The target is a pentatricopeptide repeat-containing protein from the legume tribe Phaseoleae, and the sequence used may represent a single domain of it. The site is a mostly helical surface with a short connecting loop, and the binder is a nanobody (VHH).

Target sequence: MLNAASKWFRSLFSHFQPILLVFSSISHLHTHPFYFARNHELVDYIDAFSQSCLTLHQARQLHSQLLLTAGHRLPFLAARLIALYARFGFLSDARKVFHAIPVEGLHHLLLWNSIIRANVSHGYHQHALQLYLDMRKLGFSPDGFTLPLIIRACSSLGSSDFCRIVHCHALQLGFQNHLHVVNELVGMYGKLGRMEDSRQLFDGMSVRSLVSWNIMVSGYAFNCDSLGASAIF

Starting nanobody sequence: QVQLQESGGGLVQAGGSLRLSCAASGSFVNKLDFGWYRQAPGKLRELVAAIDTSGSTSYADSVKGRFTISRDNAKNTVYLQMNSLKAEDTAVYYCNAFRRLEFGIDIYWGQGTQVTVSS

Modelled complex:
Amino acid sequence: MLNAASKWFRSLFSHFQPILLVFSSISHLHTHPFYFARNHELVDYIDAFSQSCLTLHQARQLHSQLLLTAGHRLPFLAARLIALYARFGFLSDARKVFHAIPVEGLHHLLLWNSIIRANVSHGYHQHALQLYLDMRKLGFSPDGFTLPLIIRACSSLGSSDFCRIVHCHALQLGFQNHLHVVNELVGMYGKLGRMEDSRQLFDGMSVRSLVSWNIMVSGYAFNCDSLGASAIF
Amino acid sequence: QVQLQESGGGLVQAGGSLRLSCAASGSFVNKLDFGWYRQAPGKLRELVAAIDTSGSTSYADSVKGRFTISRDNAKNTVYLQMNSLKAEDTAVYYCNAFRRLEFGIDIYWGQGTQVTVSS
Repeated sequence: MLNAASKWFRSLFSHFQPILLVFSSISHLHTHPFYFARNHELVDYIDAFSQSCLTLHQARQLHSQLLLTAGHRLPFLAARLIALYARFGFLSDARKVFHAIPVEGLHHLLLWNSIIRANVSHGYHQHALQLYLDMRKLGFSPDGFTLPLIIRACSSLGSSDFCRIVHCHALQLGFQNHLHVVNELVGMYGKLGRMEDSRQLFDGMSVRSLVSWNIMVSGYAFNCDSLGASAIF
Repeated sequence: QVQLQESGGGLVQAGGSLRLSCAASGSFVNKLDFGWYRQAPGKLRELVAAIDTSGSTSYADSVKGRFTISRDNAKNTVYLQMNSLKAEDTAVYYCNAFRRLEFGIDIYWGQGTQVTVSS
């Protein structure tokens, strides 16, 4: 017979019960035929739960259930939980999730991007840059999700030297034609008041999105350049 | 500050065994997680085995069942027992340690020890 804690567990995660029995083994992220399907189901459940989650208490209930099943050690689930805590502004809890990941889980860029994003979105730009450096010390190169976050962090800190270094690094890594990265660079130069550089990047883009156009308009508005703003059209 | 010194590398015939040691010294050694990484010529450094402060271990698939990581907290030393060695295990083996911080991690690397497996 299940005790009161088990009844709470069953009510919260009833459709995860078969997955919980499998996850009682802690040893591997890729154990055998049910791993991919069960991880996919848990990720889908966590995404749905996080969209409906209204309170920190609900987020901590989910976190506690993942602890019991060792699901918190899986980088895909940890990244989702980090994002959930960050949505509610609870970076301390997000950092606890990150710190609980075993060494092998640190070799997933998704995890690093999630904790970096959490810090950037809450204005902790110096901490985000430190996490980026830690990621690089482990041998990871940034991707198209990492670079926009780092460009944003550097831009918000206001150092033109760091911004130029980050721009140069993006070019060296081959992101000169990456829409999301170039959008962030255009925005960065707008915040620095370098609208000529922003316009040159914007004009050189082979593909532009609505975001690209909005960033340029916002850059001219921020710099009080109504003539430049109307000329973009 | 943490320093790591590897030893126990060398030349061994296929099917043989070696035991690598990593002696750790400095501050906060008892709070460190450890790993063994290897890098073969022309390849990226890869995680081989890891052990945390609680003694929980993990292994790369390519070495599972053949390699065993262990730690002796009294000696501040981490071991990698390598059995049934294969030519593809030839690499420089690096000891790694890290400590989890509030806003990141402290990461430490040894200088590496060569392991060569002859056929």

All structures and binding changes are computed rather than measured, and reflect how a structure prediction model rates each variant's interface. Residues are numbered sequentially along each chain, not by an antibody scheme.

In the starting model, nanobody framework residues Tyr37 and Leu47 and CDR2 residues Ala50 and Ser58 meet a target patch formed by Val103, Glu104 and His107. CDR3 reaches from target Val103 and His99 across to His127, Asp134 and Leu138. This design is the first running best.

## Mutant 1: E102P/F103Y

With E102P/F103Y in CDR3, predicted binding is essentially unchanged, and the starting design is retained. Proline, which has no backbone NH, loses the backbone hydrogen bond that Glu102 makes to target His99. Tyr103 preserves the ring contact with target His127 but not that with Arg95. The interface appears to absorb these local losses.

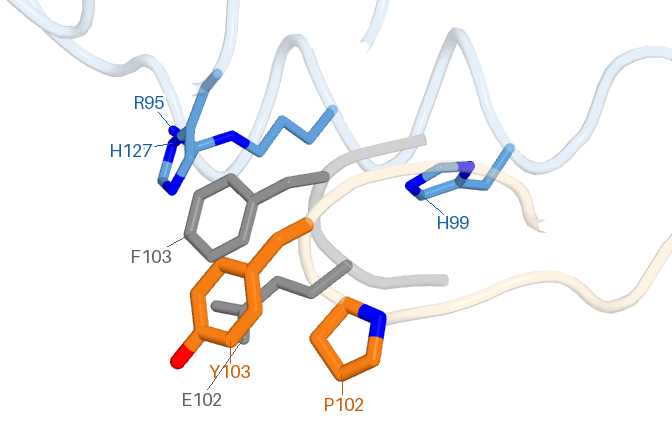
E102P/F103Y beside target Arg95, His99 and His127, with old side chains in gray, new ones in orange and target residues in blue. Only one of the repeated predictions is pictured each time, with dashes for its possible hydrogen bonds; a bond that most other predictions lack is treated as absent in the text.

## Mutant 2: S58T/F98L/E102L

S58T/F98L/E102L is predicted to be tolerated, without a gain, and is not carried forward. In CDR2, Thr58 keeps the hydrogen bond to target Glu104 and adds packing against it. In CDR3, Leu98 still meets target Val103 but gives up Leu106. Leu102 retains the bond to target His99, as is plausible for an interaction made through the backbone.

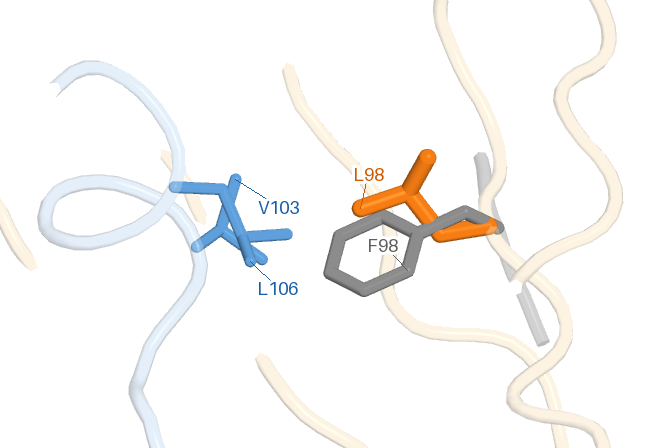
F98L in the nanobody, with target Val103 and Leu106.

## Mutant 3: A50E/R100M/E102Q

A50E/R100M/E102Q underperforms the running best by a wide margin in silico, and no reliable complex is obtained. Glu50 puts a charge where the small Ala50 rests against hydrophobic target Val103. Met100 lacks the guanidinium group with which Arg100 can bond to the target backbone at His99 and Ile101. Either could be costly, but their effects cannot be separated from each other or from E102Q.

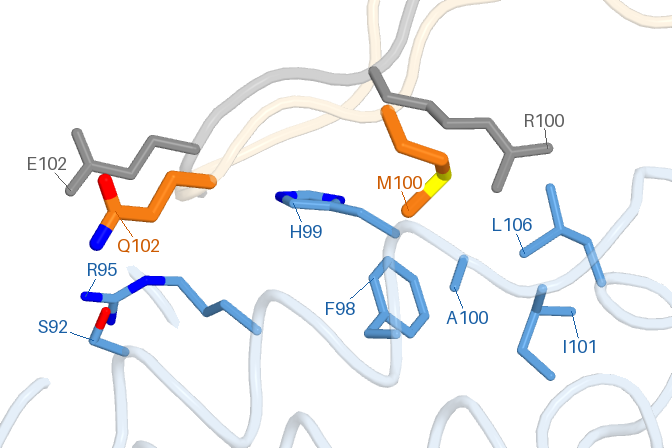
R100M and E102Q laid onto the running best's pose, with target residues including Arg95, His99 and Ile101.

## Mutant 4: A50R

A50R alone is predicted to be severely damaging. The nanobody can no longer be placed on the target with confidence. The methyl group of Ala50 lies against target Val103, and the likely explanation is that this snug, nonpolar contact cannot accommodate a long, charged side chain.

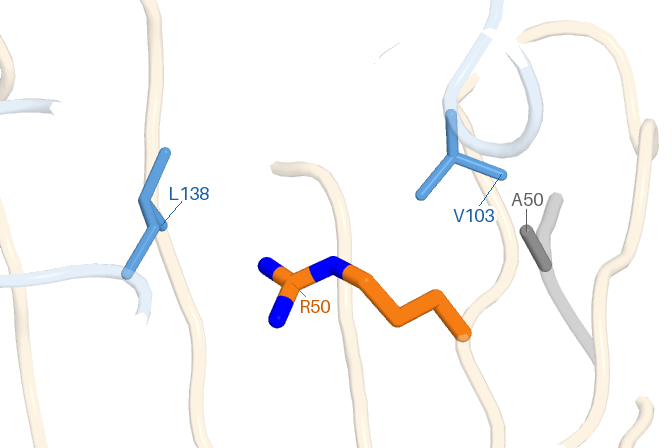
A50R, with target Val103 and Leu138.

## Mutant 5: F28P

F28P in CDR1 improves predicted binding, and the mutant becomes the running best. Neither phenylalanine nor proline makes a persistent target contact here. Elsewhere, nanobody Phe98 gains packing against target Leu138, and nanobody Ile105 against target Leu106. Proline may restrict CDR1 and indirectly alter how CDR3 sits, although the contacts do not establish this.

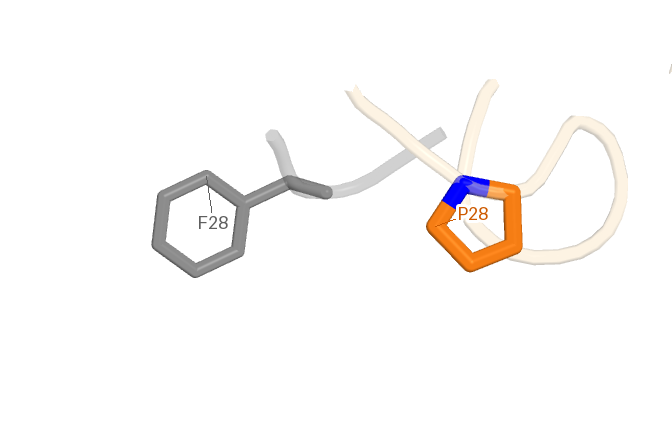
F28P, with the earlier nanobody laid onto the new pose and no target residue near enough to draw.

## Mutant 6: D52N/F98I

D52N/F98I outperforms the running best in silico, and both replacements are carried forward. In CDR2, Asp52 only grazes target Arg73, whereas Asn52 hydrogen-bonds to the backbone of target Val103. Its amide can donate a hydrogen bond, which a carboxylate cannot. In CDR3, the smaller Ile98 keeps target Val103 but releases Leu106 and Leu138.

Other contacts shift as well. Nanobody Ser58 now packs against target Glu104, and nanobody Ile105 moves from target Phe98 and Leu106 to Trp112 and Asp134. The gain cannot be assigned to either replacement alone.

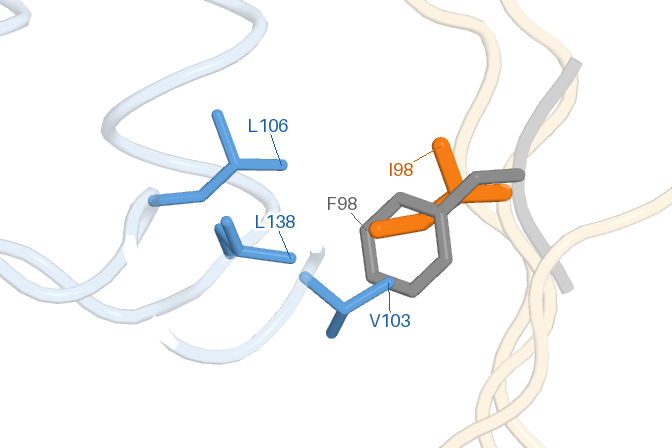
F98I in the nanobody, with target Val103, Leu106 and Leu138.

## Mutant 7: R100Q

With R100Q, predicted binding is sharply reduced. In the running best, Arg100 of CDR3 hydrogen-bonds to the backbone of target Ile101, while the mutant has no dependable binding mode. Glutamine can also donate hydrogen bonds, so the result suggests that the reach, geometry or positive charge of arginine matters here.

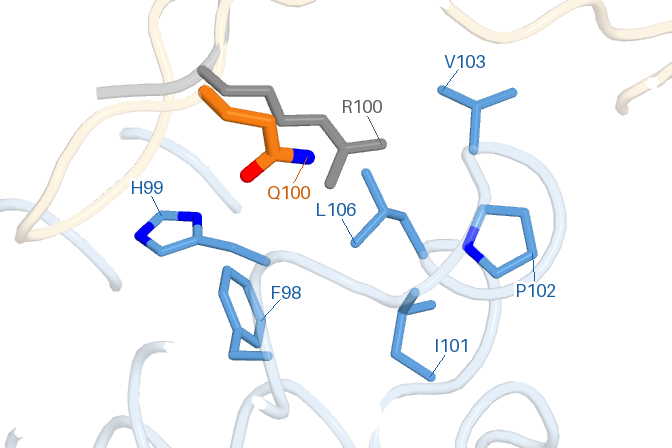
R100Q, with target residues including His99, Ile101 and Val103.

## Mutant 8: N52L/R100M/L101T

N52L/R100M/L101T is predicted to be highly damaging, and its placement on the target is uncertain. Asn52 and Arg100, which bond to the target backbone at Val103 and Ile101 respectively, give way to side chains that cannot donate hydrogen bonds. Nanobody Leu101 bonds to target His99 through its backbone, which threonine could in principle preserve. Given R100Q, loss of the arginine may be sufficient explanation.

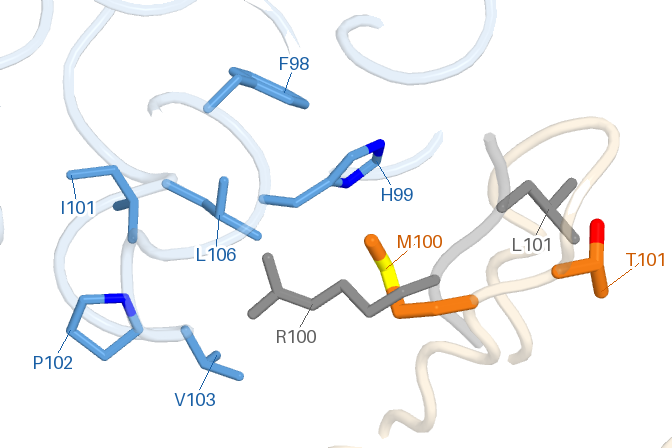
R100M and L101T laid onto the running best's pose, near target His99, Ile101 and Val103.

## Mutant 9: A50H

A50H greatly underperforms in silico, yielding no trustworthy complex. An imidazole ring replaces the methyl group that faces target Val103. Histidine is mostly neutral, so charge alone is unlikely to explain the sensitivity of this position. Glutamate, arginine and histidine are all larger and more polar than alanine, which points to a tight, hydrophobic fit.

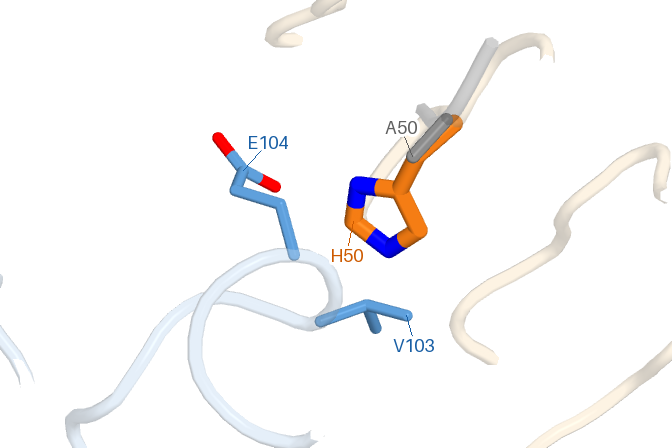
A50H, with target Val103 and Glu104.

## Mutant 10: D33L/S58T

D33L/S58T strongly reduces predicted binding and leaves the bound orientation unresolved. In the running best, Asp33 of CDR1 lies against target Val103, and Ser58 bonds to and packs against target Glu104. Because S58T is tolerated in mutant 2, D33L is the likelier cause, although the backgrounds differ. Leucine would seem a natural partner for valine, so the contacts do not explain the loss.

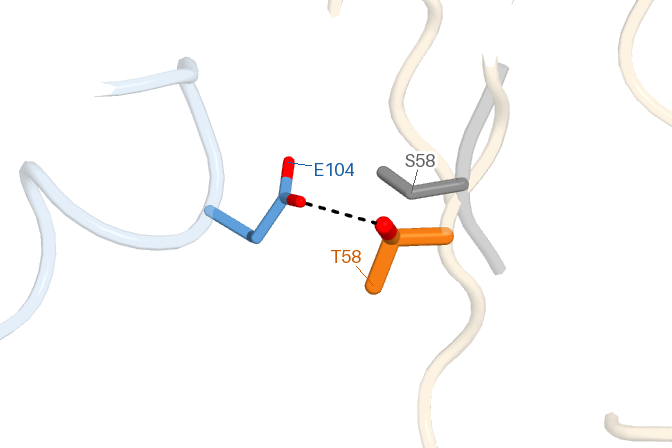
S58T, with target Glu104.

## Mutant 11: N96I/R100T/F103N

The CDR3 combination N96I/R100T/F103N is predicted to be very damaging, with no reliable docked arrangement. Nanobody Asn96 has only a marginal contact with target Leu138 to lose. Thr100, however, is probably too short to reach the backbone of target Ile101, and Asn103 removes the ring that lies against target Arg95 and His127. The outcome fits a dependence on Arg100 without isolating it.

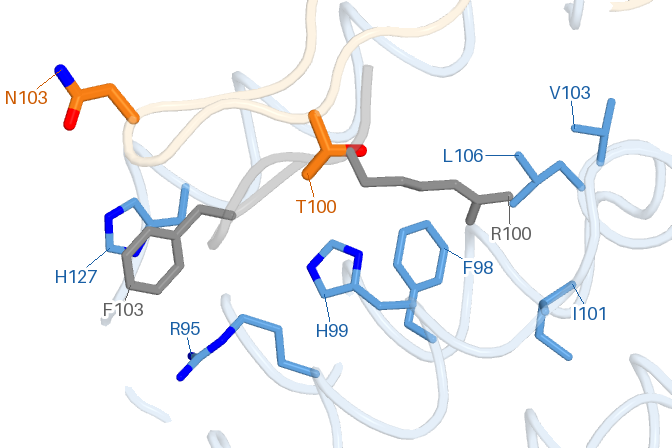
R100T and F103N laid onto the running best's pose, with target residues including Arg95, Ile101 and His127.

## Mutant 12: L101G/E102R/F103L

For L101G/E102R/F103L, predicted binding is reduced, though the complex still forms in the model. Gly101 keeps the backbone bond to target His99, and Leu103 still contacts target Arg95 and His127. Arg102 loses the backbone bonds that Glu102 makes to target Arg95 and His99, and nanobody Ile105 loses its backbone bond to target Asp134. Added flexibility from glycine, or a positive charge near target Arg95, may unsettle CDR3.

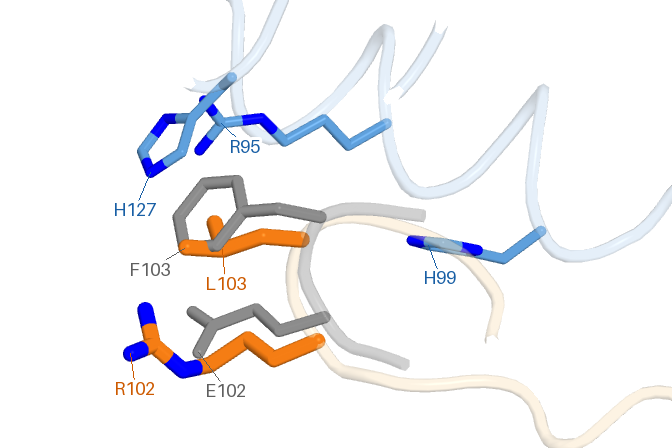
E102R and F103L, with target Arg95, His99 and His127.

## Mutant 13: S58I/F103M/I105N

S58I/F103M/I105N underperforms heavily in silico and cannot be positioned with confidence. Ile58 has no hydroxyl to offer target Glu104, and Met103 presents no ring to target Arg95 and His127. Asn105 places a polar amide where isoleucine rests against target Trp112. Separate parts of the interface change together, so the individual costs are unknown.

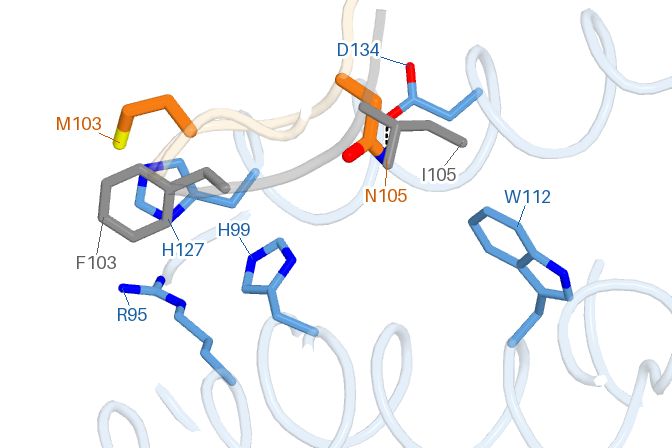
F103M and I105N, with target residues including Arg95, Trp112, His127 and Asp134.

## Mutant 14: N52Y/R100L/G104Q

With N52Y/R100L/G104Q, predicted binding is greatly reduced, and no well-defined complex emerges. Asn52 and Arg100, both bonded to the target backbone, are replaced together. Gln104 also adds a side chain where glycine skims target His99, Leu131 and Asp134. Crowding there is possible, but removal of Arg100 could account for the result by itself.

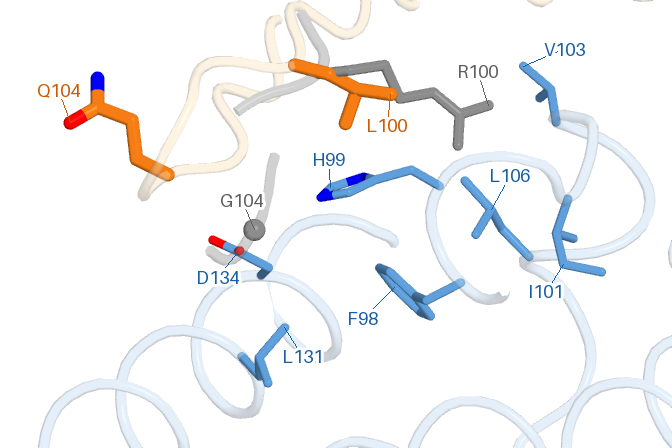
R100L and G104Q laid onto the running best's pose, near target His99, Ile101, Leu131 and Asp134.

## Mutant 15: S56R/F103Y/I105L

S56R/F103Y/I105L is predicted to be advantageous and becomes the running best. In CDR2, Ser56 scarcely reaches target Arg73, whereas Arg56 packs against it. This brings like charges close, although arginines can stack in a way that partly offsets their repulsion.

In CDR3, Tyr103 maintains contact with target Arg95 and His127. Leu105 still lies against target Trp112 and keeps the backbone bond to Asp134, but no longer packs against that aspartate. Which replacement supplies the gain is unresolved.

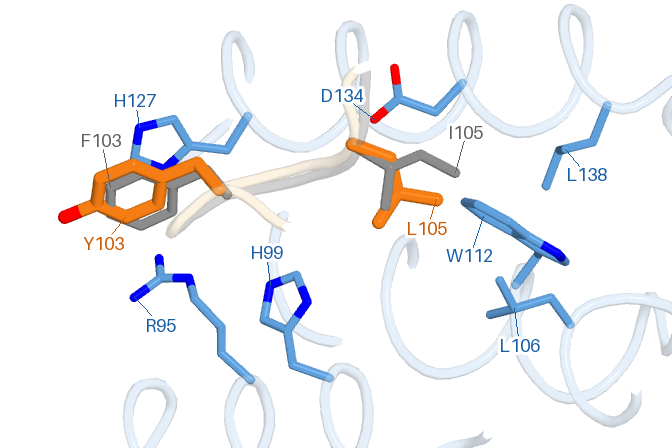
F103Y and I105L, with target residues including Arg95, Trp112, His127 and Asp134.

## Mutant 16: V29I

V29I in CDR1 leaves predicted binding about the same and is not adopted. Neither side chain engages the target consistently, so an extra methylene group probably has little to act on. Nanobody Arg100 gains packing against target His99, with no evident benefit.

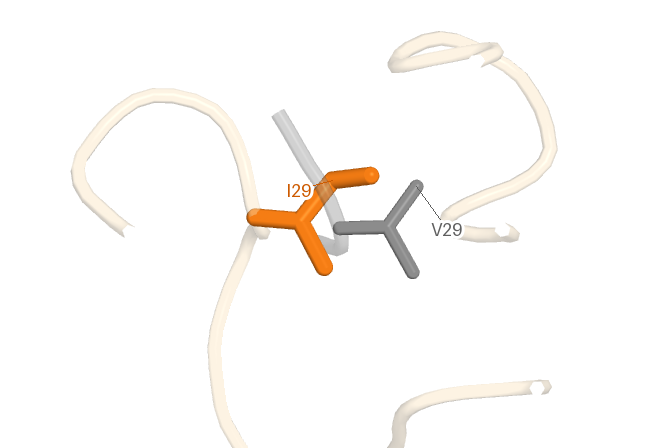
V29I, with no target residue close enough to be shown.

## Final design

The best design overall is mutant 15, which carries F28P/D52N/S56R/F98I/F103Y/I105L. Its predicted binding is greatly improved over the start, and its interface is modelled with moderate confidence.

Final nanobody sequence: QVQLQESGGGLVQAGGSLRLSCAASGSPVNKLDFGWYRQAPGKLRELVAAINTSGRTSYADSVKGRFTISRDNAKNTVYLQMNSLKAEDTAVYYCNAIRRLEYGLDIYWGQGTQVTVSS

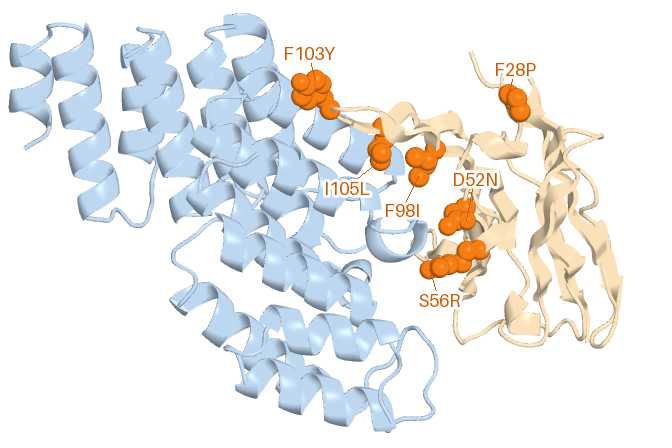
The final complex, with the target in pale blue, the nanobody in pale orange and side chains that differ from the start as orange spheres.

## What the predictions favor

The predictions favor a CDR3 held to the target by hydrogen bonds involving backbone atoms. Arginine at nanobody position 100 bonds to the target backbone at His99 and Ile101, and every mutant lacking it is predicted to bind far more weakly. The nanobody backbone at 101 and 102 bonds to target His99, and at 105 to target Asp134. Around these bonds, the favored designs place an aromatic ring at 103 against target Arg95 and His127, and leucine or isoleucine at 105 against target Trp112.

Around target Val103 and Glu104, the models favor a small, nonpolar alanine at nanobody position 50, and probably aspartate at 33 and a hydroxyl at 58. Nanobody Tyr37 and Leu47 cover target His107, while nanobody Ile107 and Trp109 meet target Lys137 and Leu138, although these positions are untested. Pro28 helps predicted binding without direct contact. Asn52, Arg56 and Ile98 are supported only in combinations, and of these only Arg56 shows a clear contact in the final model.

The clearest changes to avoid are replacing Arg100 and putting a bulky, polar side chain at position 50. With less certainty, the predictions also disfavor leucine at 33, a polar residue at 105, and combinations that disturb the backbone hydrogen bonds along much of CDR3.